The target is a dihydroneopterin aldolase family protein from Methanogenium.

Target sequence: MTRDDVQAAFEAGIKLGALYHQWVGTPISPDTAKSVETAIANAVALQPCVDSVSVTINTNMMEINSFGYSELAGKMLEVEIQTTVEDITCTASLKFDGEYPLMEIIDIDDRTGHPGN

Starting nanobody, numbered sequentially along the chain: QVQLQESGGGLEQAGDSLRLSCAASGLDSVNDKIGWFRQAPGKEREFVAYIIIANGRTYYTNSVKGRFTISRDNAKNTVYLQMNSLKPEDTAVYYCARRDSIGRPYDLEAYDYWGQGTQVTVSS

The predicted pose of the binder on its target:
Amino acid sequence: MTRDDVQAAFEAGIKLGALYHQWVGTPISPDTAKSVETAIANAVALQPCVDSVSVTINTNMMEINSFGYSELAGKMLEVEIQTTVEDITCTASLKFDGEYPLMEIIDIDDRTGHPGN
Amino acid sequence: QVQLQESGGGLEQAGDSLRLSCAASGLDSVNDKIGWFRQAPGKEREFVAYIIIANGRTYYTNSVKGRFTISRDNAKNTVYLQMNSLKPEDTAVYYCARRDSIGRPYDLEAYDYWGQGTQVTVSS
């Protein structure tokens, strides 16, 4: 692992952690879920080092109250993010594993070593 | 709908410079990236460079690093490839292409919209 590998992974982790705590608790319904997915993605994409972000909210996990809405829970979030520092790219995810909304590194890649096609 | 149109190709001498343009309309994703690929006769299409539209970050294949610069003008919805210090091996049809997916920049299958291409010929 190089210094840039560590920094790319750190940036991915802090972005996932931040979005989790910024958005969990938000009033949400099946009808508004798409708007919230877009808002999270747009907010994360503004931040340094972020190359790509994909957000999905699992509406099947919502517990709808008598007023017709829920609160966004971490178990509902499925996020994939790609961060780059220098020529090192980290792909990381937030996904419920059945017990915990787990954040993990999926891949770290060196873009300067592009395979010669 | 995304539409891409390249322009600016031509015949140049080795050591010269040339600027290609990619007019890109219909971009609607925060993940939009515009890349340049090239295909020489008898060879496979190869990745040259890309730019992330939202933040301007760039990536280059090693053979063009330091010689080529990719840039954007969001007001004109146009991406440019400035090619300096041209070499005969830069001779190819140059394509701009769009992707909005996560993955490696050189993965051809990730690009879902392509321009028609513009010919660049570099004579020695």

All structures and binding outcomes described here were computed rather than measured.

The first design combined N31G in CDR1 with I102V in CDR3 and ranked lower than the starting nanobody. Asn31 had rested against the target's Ser52 and hydrogen-bonded to the backbone of Val53, while Ile102 lay across target Ser52, Glu80 and Gln82. The variant could not be placed reliably, and trimming either side chain could have been responsible.

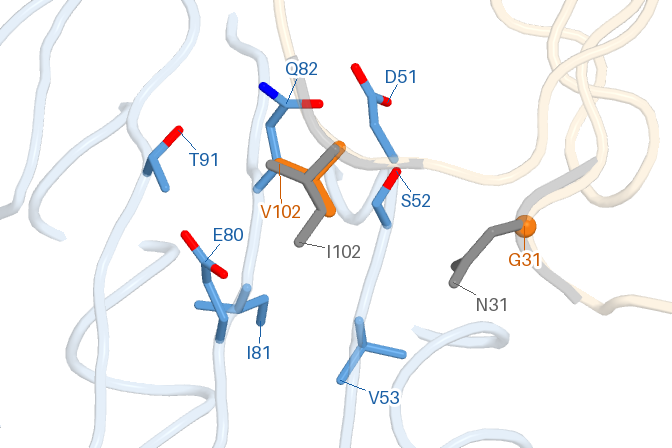
I102V and N31G overlaid on the earlier pose near Ser52, Val53, Glu80 and Gln82, with old side chains gray, new ones orange and target residues blue. In every panel, a dashed line is a polar contact in that particular model; the text goes by what most predictions agree on, which may be fewer bonds.

Pairing D32V in CDR1 with P105I in CDR3 was predicted to destabilize the complex. Neither original residue touched the target consistently, and the variant had no dependable pose, so contacts did not explain the result. An effect on loop shape was possible.

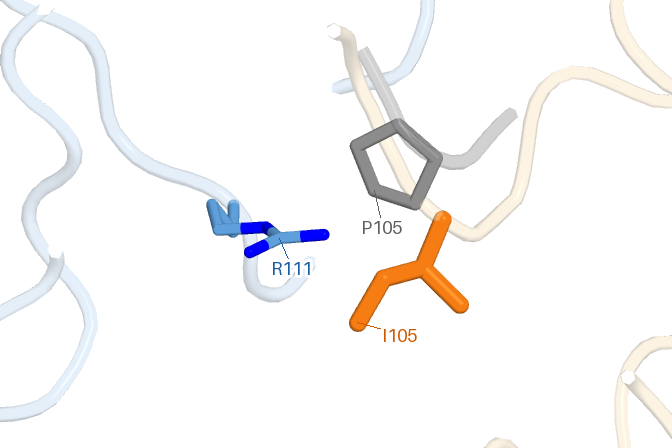
P105I near target Arg111.

V30F with N31G, both in CDR1, also ranked below the baseline. Val30 had sat against Ala45 in a target helix, and replacing Asn31 again removed the side chain that reached the neighboring strand. With no reliable binding mode, the effect of the added bulk could not be separated from that of the glycine.

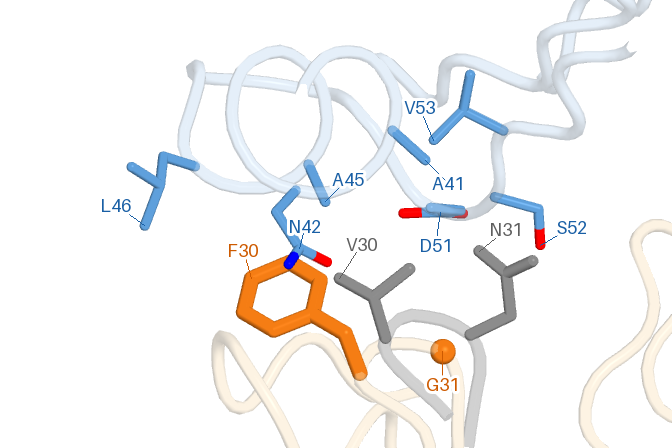
V30F and N31G overlaid on the earlier pose near target Ala45, Ser52 and Val53.

In CDR3, G103Y and R104I together lowered the ranking. The backbone of Gly103 had hydrogen-bonded to target Gln82, and Arg104 had formed a salt bridge with target Asp109. Isoleucine cannot supply that charge, and tyrosine may have crowded the loop, although the variant's position was too uncertain to tell.

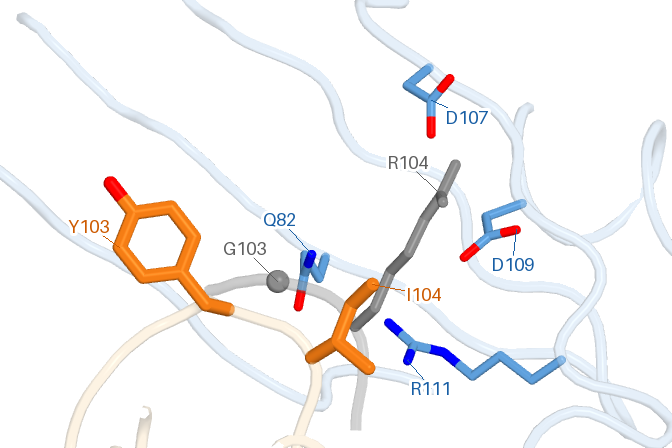
R104I and G103Y beside target Gln82 and Asp109.

G103N on its own was predicted to destabilize the complex. The model no longer settled on a pose. Asparagine retains the backbone groups that could bond to target Gln82, so the glycine probably contributed through its small size or conformational freedom.

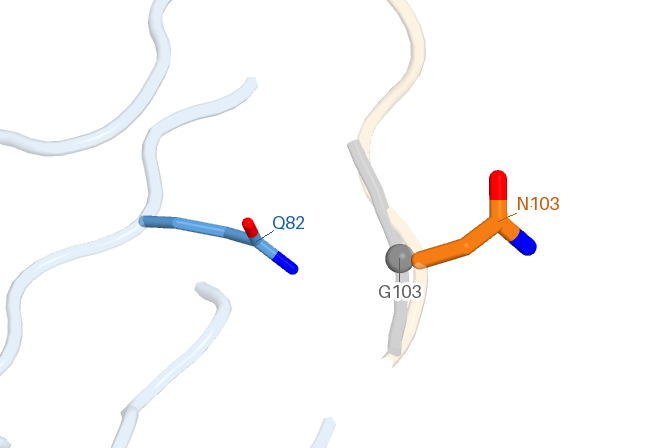
G103N beside target Gln82.

The single substitution N31E ranked lower as well. It replaced the neutral amide that had contacted target Ser52 and the Val53 backbone with a longer, acidic side chain, and no convincing pose emerged. Glutamate cannot normally donate a hydrogen bond, and it may also have been repelled by the target's nearby Asp51.

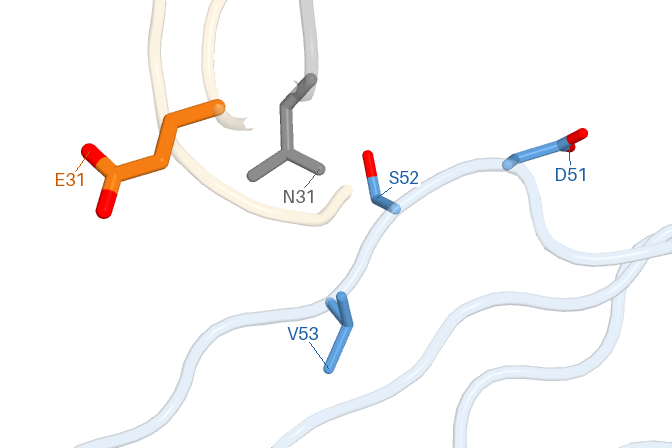
N31E next to target Asp51, Ser52 and Val53.

The next design carried I52V and Y59T in CDR2, and it ranked far higher. Val52 kept the contact that isoleucine had made with target Asp51. Tyr59 had leaned on target Arg111 and Thr112 and bonded to the Arg111 backbone, whereas Thr59 only grazed Arg111. Meanwhile, the binder's Lys33 came to rest against Asp51, its Tyr50 gained a hydrogen bond to the same aspartate, and its Ala54 met target Ala45. Smaller side chains may have let CDR2 seat more closely, though neither substitution was tested alone. This design became the baseline.

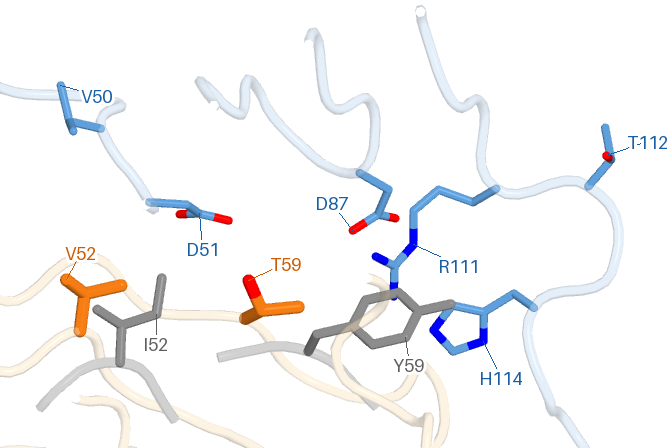
Y59T and I52V with target Asp51, Arg111 and Thr112.

K33M in CDR1 with P105E in CDR3 was predicted to destabilize this new complex. Met33 still touched target Asp51 but lacked the lysine's hydrogen bonds to the Asp51 backbone and to Ser52. Glu105 added a salt bridge to the contact proline had made with target Arg111, and the binder's Tyr106 also reached that arginine. These gains apparently did not make up for losing the lysine's bonds, the proline's rigidity, or both.

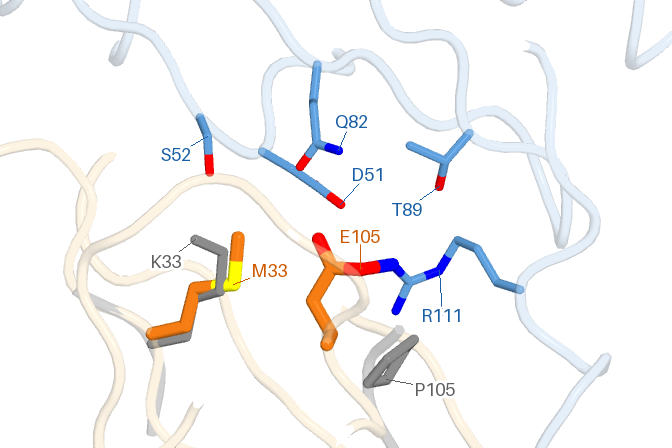
K33M and P105E with target Asp51, Ser52 and Arg111.

Two CDR3 substitutions, Y106W and L108P, raised the ranking. Tyr106 had touched target His114 and Pro115, and the larger tryptophan spread over Thr89, Asp109, Arg111 and His114. Position 108 made no lasting contact before or after, although proline could have stiffened the loop. Elsewhere, binder Tyr50 settled against target Asp51 and the backbone of binder Tyr60 bonded to Arg111. That arginine also lost its contact with binder Pro105 and came near the like charge of binder Lys65. The benefit could not be assigned to either substitution, and both were carried forward.

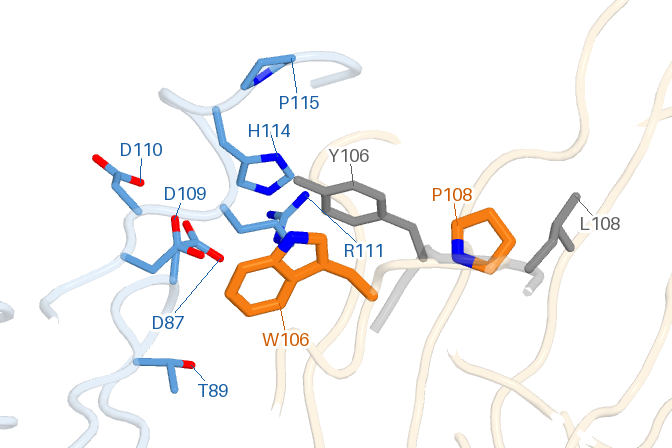
Y106W and L108P with target Thr89, Asp109, Arg111, His114 and Pro115.

A design with K33R and I102S ranked far below that baseline. It altered both the lysine that bonded to target Asp51 and Ser52 and the isoleucine that covered Ser52, Glu80 and Gln82, and it could not be positioned with confidence. Arginine kept the charge but with a different shape, while serine gave up most of the nonpolar surface. Either might have disturbed the fit.

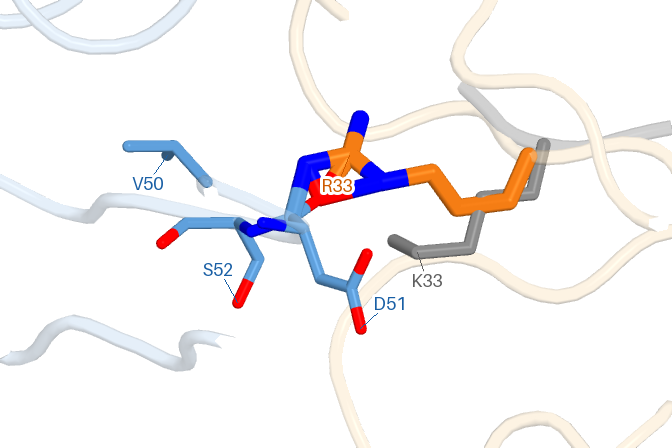
K33R near target Val50, Asp51 and Ser52.

Combining R57K and T59F in CDR2 was predicted to destabilize the complex. Arg57 had lain against target Cys49 and Thr84 while forming a salt bridge with Asp51, but Lys57 merely brushed Cys49. Phe59 made firmer contact with Thr84 than threonine had. The binder's Arg99 picked up a salt bridge to Asp51 and its Trp106 reached Asp110, while its Tyr60 and Lys65 no longer engaged Arg111. The loss of arginine's reach and flat guanidinium group was a plausible cause, as was the renewed bulk at position 59.

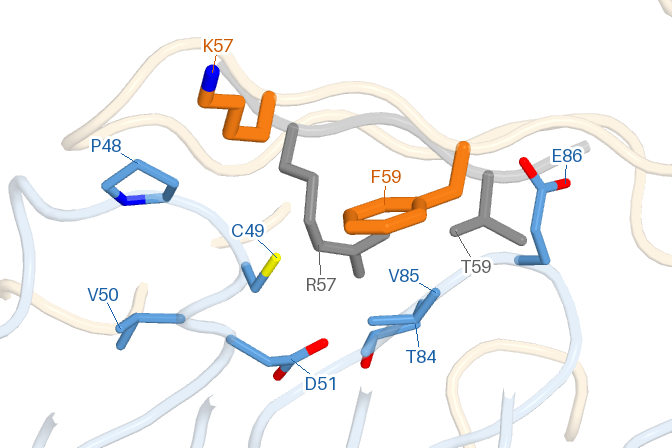
R57K and T59F with target Cys49, Asp51 and Thr84.

I102F, made alone in CDR3, was predicted to stabilize the complex. Phenylalanine kept the isoleucine's contacts with target Ser52, Glu80 and Gln82 and extended them to Val53, Ser54 and Ile81. Although this patch is largely polar, the backbone and side-chain carbons of its strands offer a surface on which a flat ring can lie. The wider coverage seemed to outweigh the loss of binder Tyr50's packing against Asp51 and of binder Tyr60's bond to Arg111. Phe102 joined the baseline.

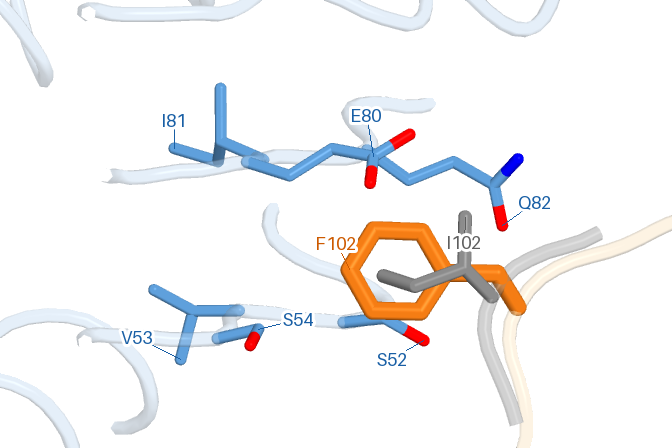
I102F over target Ser52, Val53, Ser54, Glu80, Ile81 and Gln82.

W106N left the ranking essentially unchanged. In the current baseline, Trp106 rested on target Arg111 and His114, while asparagine made only glancing contact with Arg111 and Gly113. The large ring therefore appeared dispensable in this background, which cautioned against crediting it with the earlier gain. The baseline kept tryptophan.

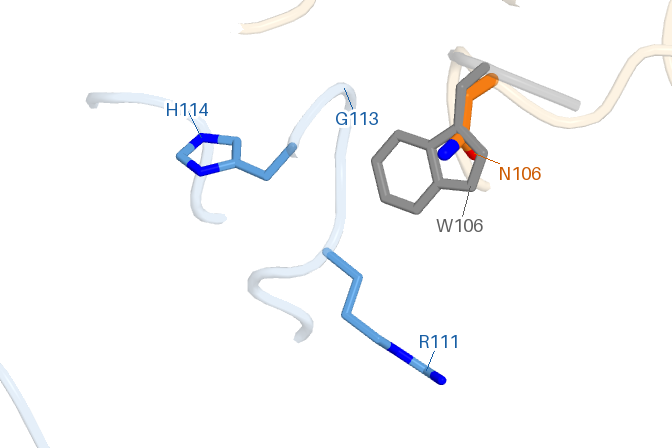
W106N near target Arg111, Gly113 and His114.

With F102L and W106Q, the design ranked far lower. Leu102 touched only target Ser52, Glu80 and Gln82, much as isoleucine had, and Gln106 traded the tryptophan's packing for a hydrogen bond to the Arg111 backbone. Since position 106 had just tolerated a similar amide, losing the phenylalanine was the likelier cause, though the pair was not separated.

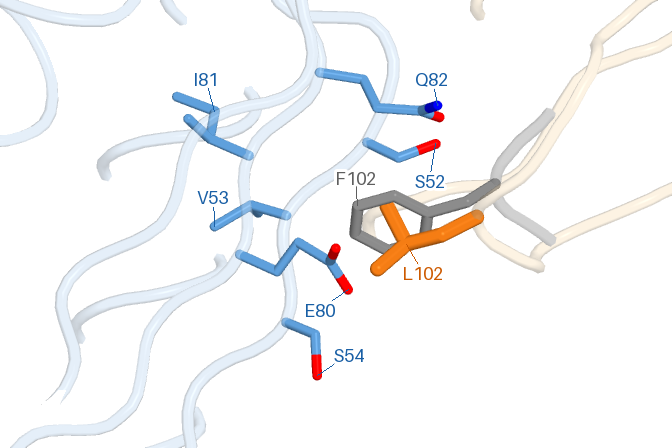
F102L over target Ser52, Val53, Ser54, Glu80, Ile81 and Gln82.

Y50R in CDR2 together with R104P in CDR3 was predicted to destabilize the complex. Arg50 replaced the tyrosine's hydrogen bond to target Asp51 with a salt bridge, while Pro104 lost the salt bridge to target Asp109 and only skimmed that residue and Gln82. Another positive charge may have added little at Asp51, which binder Lys33 and Arg57 already served. Proline could also have strained the loop beside Phe102 and Gly103.

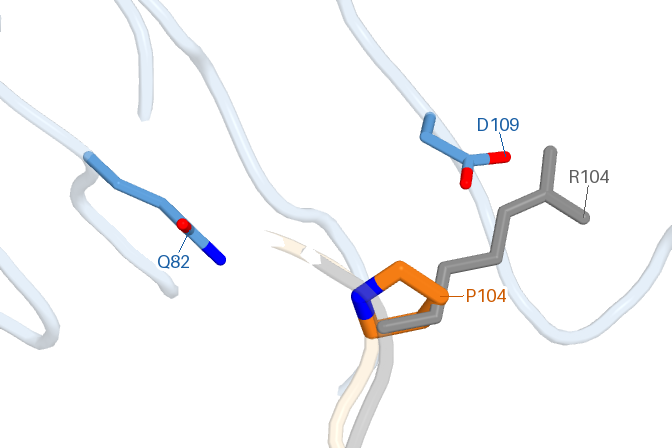
R104P near target Gln82 and Asp109.

The design bearing V30Y and W106Y ranked about level with the baseline. Tyr30 kept the valine's contacts with Ala41 and Asn42 on the target helix and added Val53, while Tyr106 retained target His114 but not Arg111. Both sites seemed accommodating, although a gain at one might have masked a loss at the other. Neither substitution was kept.

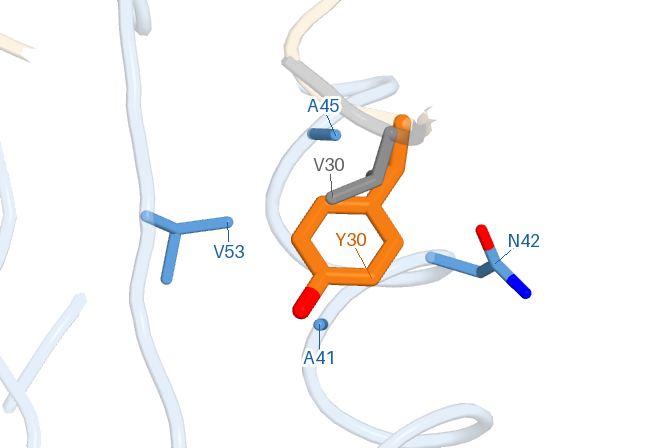
V30Y beside target Ala41, Asn42, Ala45 and Val53.

F102S was predicted to destabilize the complex severely. The ring's broad contact with the target strands gave way to a hydrogen bond with Gln82, and the backbone of binder Gly103 gained a bond to target Arg111. These polar interactions were evidently a poor exchange for covering the patch.

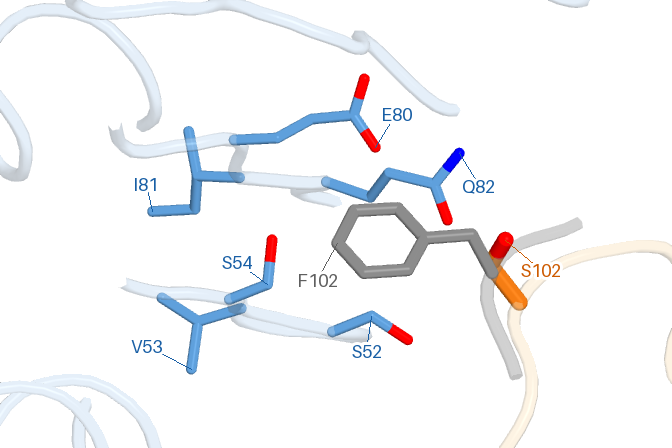
F102S over target Ser52, Val53, Ser54, Glu80, Ile81 and Gln82.

F102Y, which added only a hydroxyl group, ranked far lower than the baseline. Of the phenylalanine's target partners, tyrosine kept just Gln82. The binder's Lys33 and Arg57 gained interactions with Asp51, but its Val52 lost contact there, its Lys65 lost a salt bridge to Asp87, and its Gly103 no longer bonded to Gln82. The hydroxyl probably could not be accommodated where the ring had lain, shifting the wider interface.

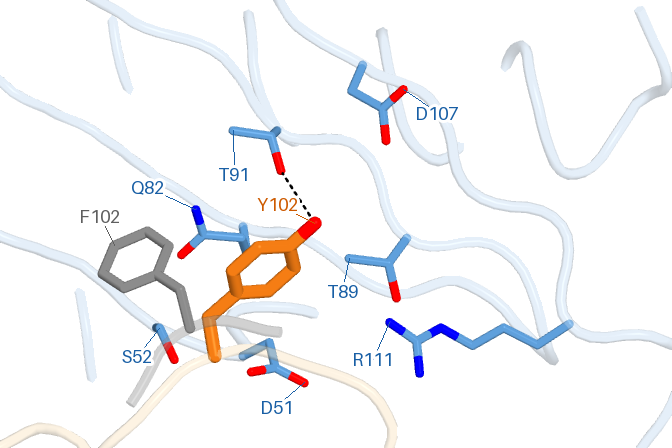
F102Y with target Asp51, Ser52, Gln82 and Arg111.

The best design overall carried I52V, Y59T, I102F, Y106W and L108P. It ranked far higher than the starting nanobody, and its interface was modelled with confidence.

Final sequence: QVQLQESGGGLEQAGDSLRLSCAASGLDSVNDKIGWFRQAPGKEREFVAYIVIANGRTTYTNSVKGRFTISRDNAKNTVYLQMNSLKPEDTAVYYCARRDSFGRPWDPEAYDYWGQGTQVTVSS

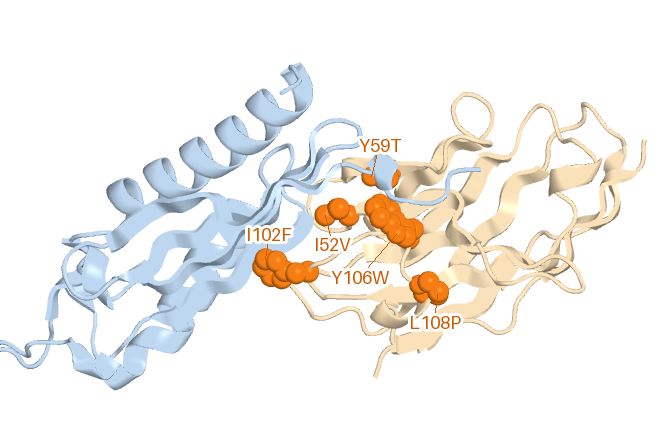
The final complex, with the target in pale blue, the binder in pale orange and the side chains that differ from the start as orange spheres.

Taken together, the predictions favor a binder that covers the target strands at Ser52 to Ser54 and Glu80 to Gln82 with a flat, nonpolar ring. Phenylalanine at binder position 102 did this best, while isoleucine ranked lower and serine and tyrosine far lower. Beside it, they favor Gly103, whose backbone bonded to Gln82, and probably Arg104 opposite target Asp109.

Around target Asp51 and the adjoining backbone, the modelled preference is for well-placed polar side chains: Asn31, Lys33, Tyr50 and Arg57 on the binder, with Asn55 bonding to the backbone of target Ala45, Gln47 and Val50. The compact Val52 and Thr59 were favored as a pair, and framework Lys65 supplied a salt bridge to target Asp87. Binder positions 30 and 106 appeared more permissive.

The predictions argue against an acidic residue at position 31, a larger residue at 103 and a hydroxyl at 102. Less certainly, since these changes came in pairs, they discourage replacing Lys33 or Arg57, even with another basic residue. New salt bridges were not enough to lift designs that gave up existing interactions.